Mutational analysis of an antibody Fv against a YlxR family protein

The target is a YlxR family protein from Chloroflexota, and the sequence used may represent one domain of it. The site centres on a helical stretch whose small alanines leave room for bulky binder side chains. A polar helical patch lies to one side, and a strand and loop to the other.

Target sequence: MGLKTVRKTQGNRPKHVPQRTCIACRQVAGKRALVRLVRTEQGVEVDPTGKRSGRGAYLHPYQECWQAALRSNRLEQALRTRISEANRQQLAAYMATLPLNAAADQAADEHHEVKSTAETHVSHPRP

Starting Fv: VH: EVQLVESGGGLVKPGGSLKLSCTASGFTFSSYWMSWVRQTPEKRLEWVAFIGSDGGYKYYPDTVKGRFTISRDNAENTLYLQMSSLKSEDTAIYYCARFYNGGLDYWGLGTTLTVSS VL: DIQMTQSPSSLSASLGGRVTITCKASQDIYGLLAWYQHKPGKGPRLLIHYTSKLAPGIPSRFSGSGSGRDYSFSISNLEPEDVATYYCLQLGYFFSFGAGTKLELK

Predicted complex (target, then binder):
Amino acid sequence: MGLKTVRKTQGNRPKHVPQRTCIACRQVAGKRALVRLVRTEQGVEVDPTGKRSGRGAYLHPYQECWQAALRSNRLEQALRTRISEANRQQLAAYMATLPLNAAADQAADEHHEVKSTAETHVSHPRP
Amino acid sequence: EVQLVESGGGLVKPGGSLKLSCTASGFTFSSYWMSWVRQTPEKRLEWVAFIGSDGGYKYYPDTVKGRFTISRDNAENTLYLQMSSLKSEDTAIYYCARFYNGGLDYWGLGTTLTVSS
Amino acid sequence: DIQMTQSPSSLSASLGGRVTITCKASQDIYGLLAWYQHKPGKGPRLLIHYTSKLAPGIPSRFSGSGSGRDYSFSISNLEPEDVATYYCLQLGYFFSFGAGTKLELK
């Protein structure tokens, strides 16, 4: 009996999702879990569909990752371009609209379910 | 519940200065980017400034750059707007607003600045 | 700098009716658009964000749609409380508001 079953393997990842690395936290995620930024003639721009031509870089859609990228030269290095102050302001304005981190994003998803919570008639947490 | 309460508006002559405050409650203030937005007498809404959650990343449109300073005190849950060299076109209702998830999701009731001779 | 052209500037409609307001951006804003309701003496109220997602507590008679540069907002089954001025806000490149649409009931 060779059942060493307590260690369940994690579920297999879908084979069809391309993987990308967030340039801020260096973690790998499915491409759809990341926001692509693309170098254009007008500067660095957000590419929400992922379909614009040009050199791209990827960030998690969280302020923590964007702050780290914008406070360093990592985005400039990844895209092999300089980012002007006006362009940094544009990117920071986009960052302002993001959740702080994954936990904040999870809480926001629960709020998107209109009336997903039980009515406030109150299961009090009292024994 | 989230609450944002602005104060400090009033009547000021051109060239004068005024500091607005916004006290926040009902959320972790230090986790959110904040903005000042104003409504002109013509009923247009204009962003005035925004600031990052830790007080970094201060941004202004050209119309106020160099004259207005956004700041925050996370220990006091308070957002500030220091205004100087005021002009008649700065007359507006000034709102404090919180950034979240693709919008400005909570706003205060506003405080009125009137700049006139 | 993105200009938002909001139309119409004013509307008059009957109780129980339906209205539609549009915003056109001067360039692609990639669905980063919100809609606000504003009444005198109050702060603006977020109705819709990300083009079509209702904010918490907003009734489903409010709706939004669009993509690229072209966005629409509708109110169905109009109620007296809907008398207000409505604004779009783009967040694709800094922040720009539409000029507003004043809604009145007949």
């Amino acid at each position: 009996m060779g059942l060493k079953t307590v260690r369940k393997t994690q579920g297999n990842r879908p084979k069809h999702v391309p993987q990308r690395t967030c340039i801020a936290c260096r973690q790998v995620a499915g491409k759809r879990a990341l926001v692509r930024l693309v170098r254009t003639e007008q500067g660095v721009e957000v590419d929400p569909t992922g379909k614009r031509s040009g050199r791209g870089a990827y960030l998690h859609p969280y302020q923590e990752c964007w702050q780290a990228a914008l406070r360093s030269n990592r985005l400039e290095q990844a895209l092999r371009t300089r980012i002007s102050e006006a362009n940094r302001q544009q990117l920071a304005a986009y960052m302002a609209t993001l959740p702080l981190n994954a936990a904040a994003d999870q809480a926001a998803d629960e709020h998107h379910e209109v009336k997903s919570t039980a009515e406030t008639h109150v299961s009090h947490p009292r024994p | 519940e989230v609450q944002l309460v602005e104060s400090g508006g009033g009547l000021v002559k051109p060239g004068g200065s005024l500091k607005l405050s916004c006290t926040a409650s009902g959320f972790t203030f230090s986790s959110y980017w904040m903005s000042w937005v104003r409504q002109t007498p013509e009923k247009r809404l204009e962003w005035v400034a925004f600031i990052g959650s830790d007080g970094g990343y201060k941004y202004y449109p050209d119309t106020v750059k160099g004259r207005f300073t956004i700041s925050r005190d996370n220990a006091e849950n308070t957002l500030y707007l220091q205004m100087s060299s005021l002009k008649s076109e700065d007359t507006a209702i000034y709102y404090c607003a919180r950034f979240y998830n693709g919008g400005l999701d909570y706003w205060g009731l506003g405080t009125t600045l009137t700049v006139s001779s | 700098d993105i200009q938002m052209t909001q139309s119409p500037s004013s509307l008059s409609a009957s109780l129980g009716g339906r209205v539609t307001i549009t915003c056109k951006a001067s360039q692609d804003i990639y669905g980063l658009l919100a809609w606000y309701q504003h009444k005198p003496g109050k702060g603006p109220r977020l109705l819709i964000h990300y083009t079509s997602k209702l904010a918490p507590g907003i009734p489903s008679r409010f709706s939004g749609s669009g993509s690229g540069r072209d966005y629409s907002f509708s109110i169905s089954n109009l109620e007296p409380e809907d008398v207000a001025t409505y604004y779009c806000l783009q967040l694709g490149y800094f922040f720009s508001f539409g000029a507003g649409t004043k809604l009145e009931l007949k």

Numbering is sequential along each chain. Binder residues carry the prefix VH or VL, and unprefixed residues belong to the target. All structures are models, and each effect on binding comes from a calculation rather than a laboratory measurement.

In the starting complex, VH W33, VH F50 and VH F99 cover the helical surface formed by A92, A93, M95 and A96. VH D54 pairs with R71, while VL Y30 reaches P48 and R52. Each mutant is built on and compared with the incumbent, the best design so far, and its mutations carry forward only if it takes that place.

VH Y59K + VH N101F + VL Y93K is predicted to destabilize the complex greatly. The mutant has no reliable pose, so only the old contacts offer clues. Lysines replace the rings that lay against Q89, A92 and Q90, possibly giving up useful packing. VH N101 bonded to T97 through its backbone, which phenylalanine could also do, although its bulk may fit poorly. The starting design remains the incumbent.

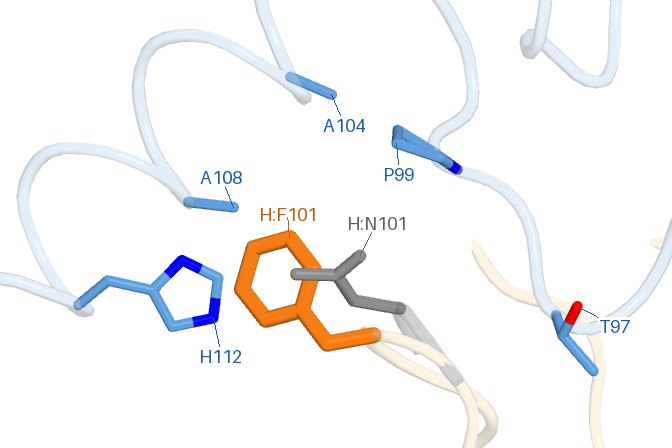
VH N101F is overlaid on the earlier pose near T97, P99 and A104, with the old side chain gray, the new one orange and target residues blue. The close-ups each come from a single predicted structure, whose polar contacts are dashed; a bond that most other predictions lack is treated as absent in the text.

VL G92Y + VL F94N is predicted to stabilize the complex greatly and becomes the incumbent. Both positions lie in CDR-L3. The glycine had no persistent contact, whereas VL Y92 lies against V46 and P48 and hydrogen-bonds to the V46 backbone. Tyrosine suits such a surface, offering a ring for nonpolar side chains and a hydroxyl for exposed backbone. VL N94 only grazes Q89, Q90 and A93, where the phenylalanine had packed. The new tyrosine contacts are a plausible source of the gain, but the pose shifts and neither mutation is tested alone.

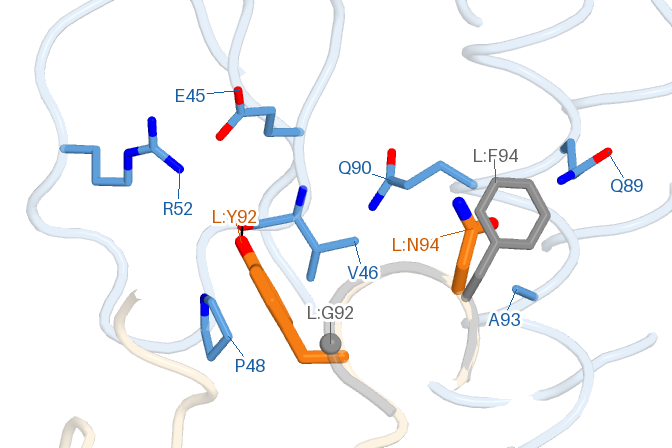
VL G92Y and VL F94N are shown with V46, P48, Q89, Q90 and A93.

For VH D54S + VL L54R, the prediction is a less stable complex, and the incumbent stays. Serine cannot replace the salt bridge that the CDR-H2 aspartate made with R71, and VL position 54 has no lasting target contact as either leucine or arginine. The pose moves and VL Y93 gains a hydrogen bond to Q90, but the lost charge pair probably matters more.

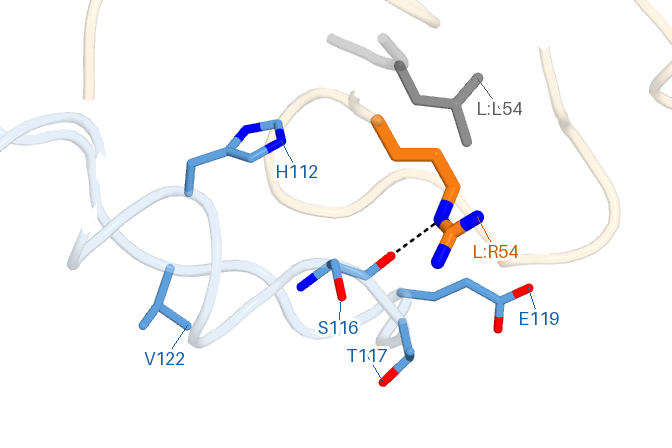
VL L54R is shown with H112, S116, T117, E119 and V122.

VL Y50M + VL Y93K + VL F95Y leaves predicted stability essentially unchanged and is not retained. VL K93 keeps contact with Q90 and forms a salt bridge with E45, while the added hydroxyl of VL Y95 bonds to the A93 backbone. VL M50 gives up only marginal contacts. Elsewhere, VL Y92 and VL N94 gain hydrogen bonds, but VH Y57 loses its bond to the Q67 backbone and VL L91 leaves T97. Gains and losses appear to cancel.

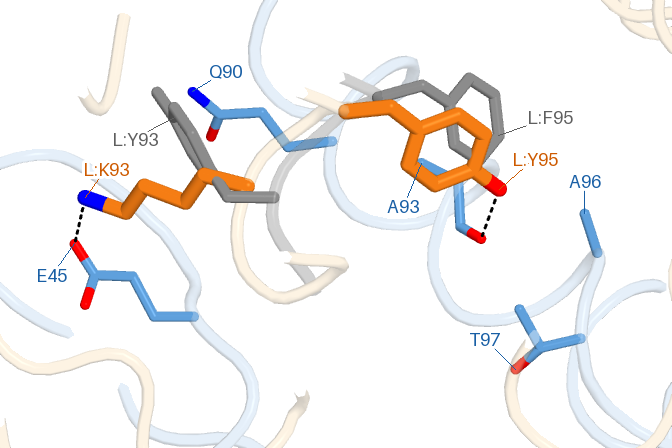
VL Y93K and VL F95Y are shown with E45, Q90 and A93.

A large destabilization is predicted for VH W33H + VL Y93R + VL F95N, which cannot be placed on the target with confidence. The CDR-H1 tryptophan spanned Q63, A92, M95 and A96, and VL F95 rested on A93. Histidine and asparagine are smaller and more polar, so they may cover this nonpolar helix face poorly. The effect of exchanging the ring beside Q90 for arginine cannot be separated. The incumbent is kept.

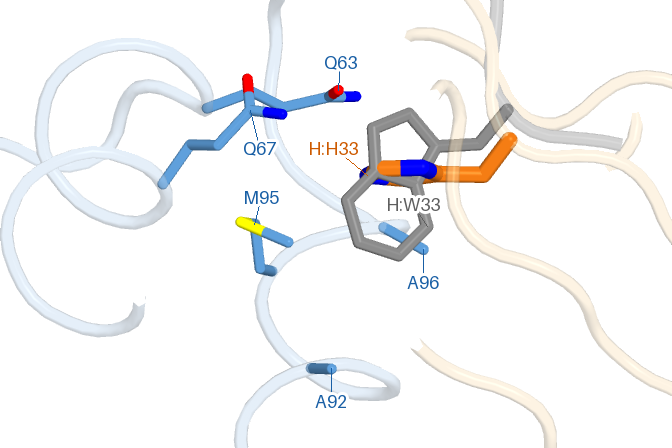
VH W33H is shown with Q63, A92, M95 and A96.

VH F50E + VL K53R + VL Y93N is predicted to destabilize the complex severely and is discarded. No dependable pose emerges. VL K53 was peripheral and VL Y93 touched Q90, but VH F50 sat directly on A92 and A93. Alanines cannot compensate a buried carboxylate, which makes the glutamate the leading suspect.

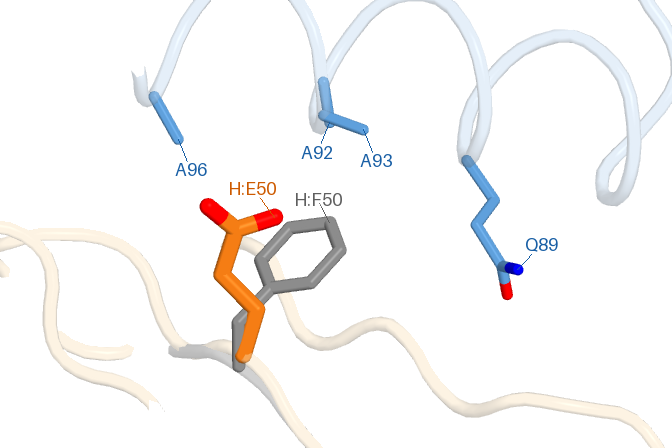
VH F50E is overlaid on the earlier pose beside Q89, A92, A93 and A96.

With VH W33F + VH Y100N + VL Y93N, the complex is predicted to be more stable, and this mutant takes over as incumbent. VH F33 keeps a nonpolar ring against Q63, M95 and A96, though it loses the A92 contact and the hydrogen bond to Q63. VH N100 gives up packing on A108 and only brushes T97. VL N93 adds an amide hydrogen bond to Q90, so it is unlikely to explain the preceding result by itself. VH Y59 and VL N94 also gain bonds to E85 and Q89, respectively, and VH Y57 reaches L70. The benefit cannot be assigned to one mutation.

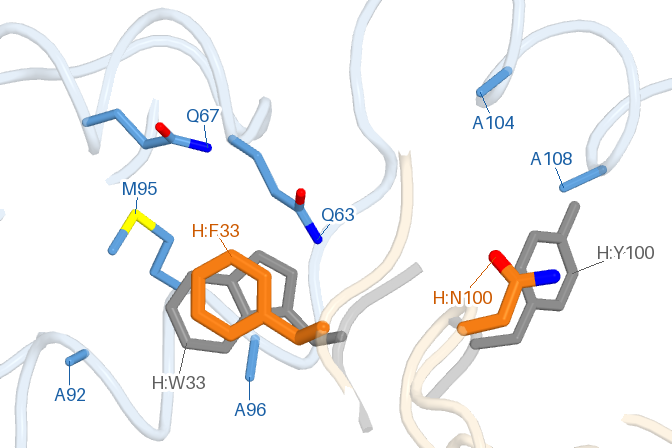
VH W33F and VH Y100N are shown with Q63, M95, A96 and A108.

VH G52S + VH Y57D + VL S52E is predicted to stabilize the complex, making it the new incumbent. VH D57 trades the tyrosine's backbone bond to Q67 and its broad packing for a salt bridge with R71, joining VH D54 at that arginine. VH S52 just reaches Q67 and R71, and VL E52 has no steady partner. In the shifted pose, VH S53 and the VH S31 backbone bond to Q63, and VH S31 meets L100. The recent bonds to E85 and Q89 disappear, as does VL F95 packing on A93. Charge complementarity and the new seating around Q63 may together outweigh these losses.

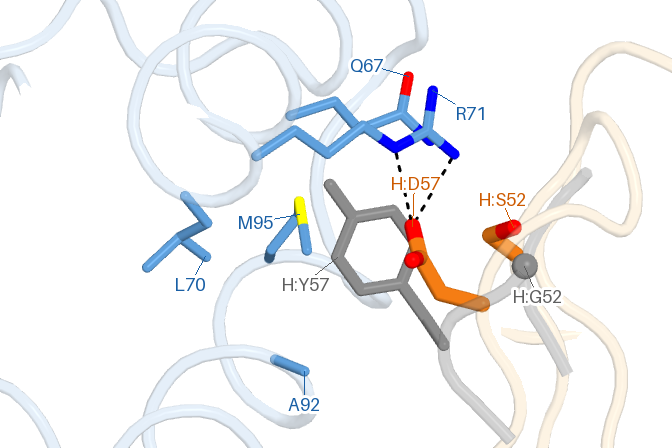
VH Y57D and VH G52S are shown with Q67, L70, R71 and M95.

VH F50D + VH S52A + VL N93Q brings a steep predicted loss of stability and is dropped. Its binding geometry is too uncertain to interpret. The changes near R71 and Q90 are chemically mild, whereas aspartate replaces the ring over A92 and A93. The parallel with VH F50E suggests that this position tolerates acids poorly, although neither is tested alone.

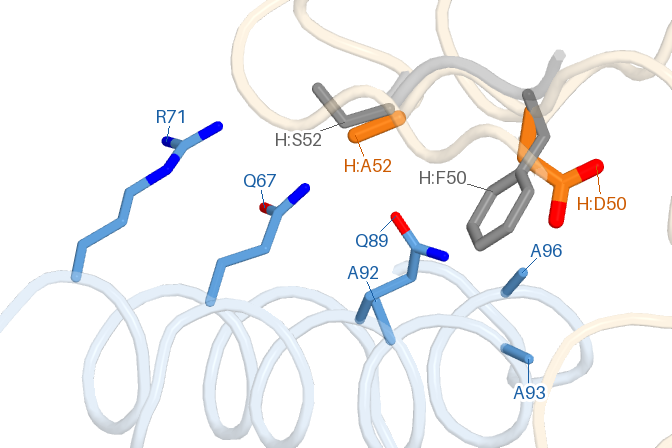
VH F50D and VH S52A are overlaid on the earlier pose with Q67, R71, A92 and A93.

VH G56E + VL Y30H + VL N94Y is predicted to destabilize the complex, so the incumbent stands. VH E56, like the glycine, only skims R71 and forms no salt bridge. VL H30 retains P48 but loses T49. VL Y94 packs against Q89 and Q90 and bonds to the A86 backbone, yet the pose shifts and VH S31 and VH S53 lose their hold on Q63 and L100. Contacts gained along A93, A96 and T97 apparently do not compensate.

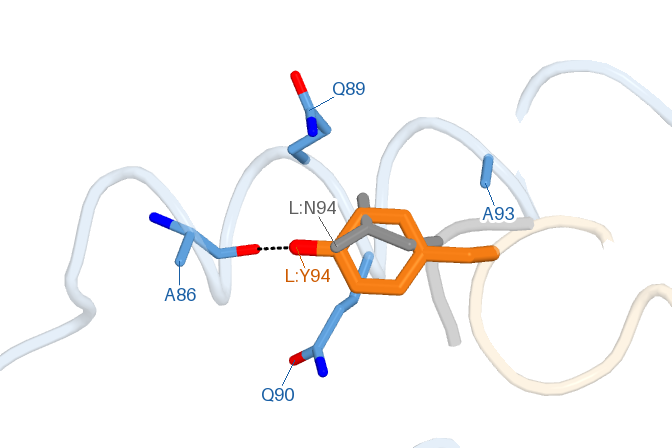
VL N94Y is shown with A86, Q89, Q90 and A93.

For VH Y32R + VH F33H + VL L32F, the predicted destabilization is large, and no trustworthy pose is found. Histidine again replaces a hydrophobic ring over M95 and A96, consistent with a preference for nonpolar cover there. An arginine near Q63, or a bulkier residue where VL L32 met Y94, could also contribute. None of these mutations is kept.

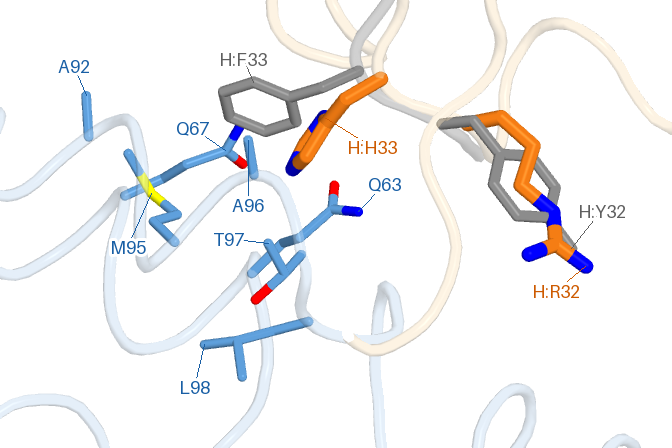
VH F33H and VH Y32R are overlaid on the earlier pose with Q63, M95 and A96.

VH F99L + VH G102T + VL Y30V lowers predicted stability and is set aside. In CDR-H3, VH L99 still touches A96, while VH T102 loses the glycine's faint contact with T97. VL V30 reaches P48 but not T49, as the histidine did. Smaller side chains may cover the site less fully, even though VH F50 and VL F95 gain packing on the helix.

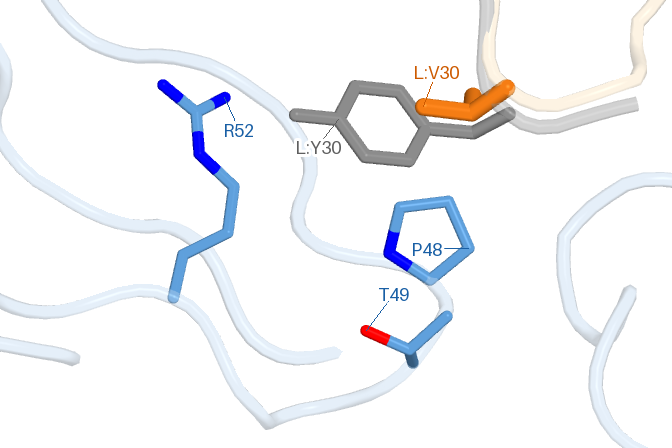
VL Y30V is shown with P48, T49 and R52.

VH D54E + VL L91S is predicted to destabilize the complex, leaving the incumbent in place. The longer glutamate preserves the R71 salt bridge and adds a hydrogen bond to Q67. Serine, however, gives up the leucine's packing on T97 and only grazes Y94. That loss is the likelier cause, since other contacts are gained, but a cost from the glutamate is not excluded.

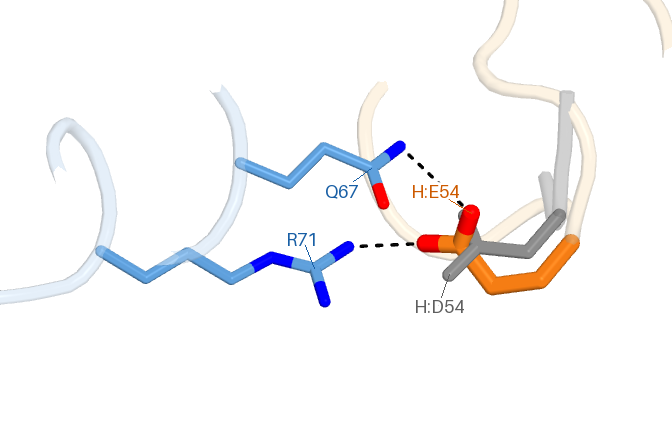
VH D54E is shown with Q67 and R71.

VH F33W + VH F99L is also predicted to make the complex less stable and is not adopted. Tryptophan recovers the Q63 hydrogen bond and the A92 contact, leucine stays on A96, and VL F95 regains A93. However, VH S31 and VH S53 lose their contacts with Q63 and L100, perhaps because the larger ring changes how these loops sit. VH F99L appears in two destabilized mutants and may share responsibility.

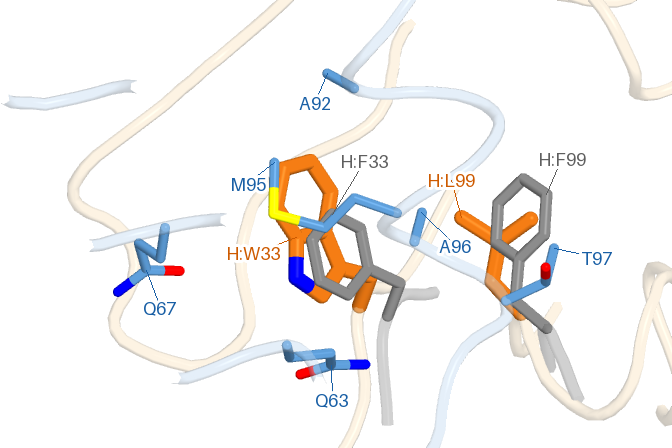
VH F33W and VH F99L are shown with Q63, A92, M95 and A96.

The best design overall carries VH W33F + VH G52S + VH Y57D + VH Y100N + VL S52E + VL G92Y + VL Y93N + VL F94N. Its interface is modelled with confidence, and it is predicted to form a much more stable complex than the starting Fv.

Final Fv: VH: EVQLVESGGGLVKPGGSLKLSCTASGFTFSSYFMSWVRQTPEKRLEWVAFISSDGGDKYYPDTVKGRFTISRDNAENTLYLQMSSLKSEDTAIYYCARFNNGGLDYWGLGTTLTVSS VL: DIQMTQSPSSLSASLGGRVTITCKASQDIYGLLAWYQHKPGKGPRLLIHYTEKLAPGIPSRFSGSGSGRDYSFSISNLEPEDVATYYCLQLYNNFSFGAGTKLELK

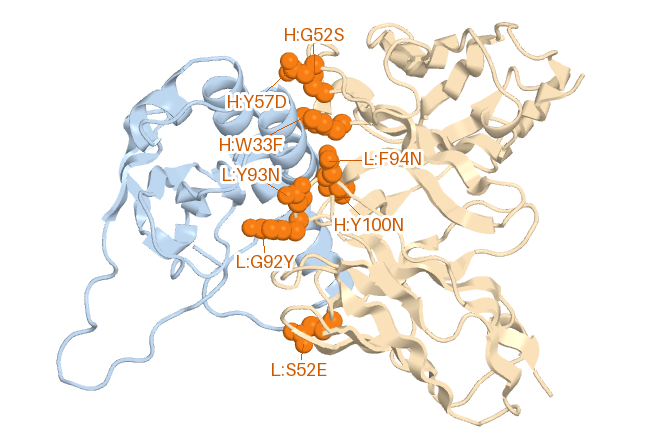
The whole final complex is shown with the target pale blue, the binder pale orange and side chains that differ from the start as orange spheres.

The predictions favor a hydrophobic centre with polar contacts around it, although the combined mutations make each preference an inference. The helix face at A92, A93, M95 and A96 is best served by phenylalanines at VH 33, VH 50 and VH 99, with leucines at VL 32 and VL 91 against Y94 and T97. On one flank, R71 favors acids at VH 54 and VH 57, and Q63 takes hydrogen bonds from VH S53 and the VH S31 backbone. On the other, tyrosines at VL 30 and VL 92 cover V46, P48 and T49, while a small amide at VL 93 suits Q90. The models argue against acids at VH 50, histidine at VH 33, removal of the VH 54 charge, smaller residues at VL 30 or VL 91, and added bulk that disturbs the contacts around Q63.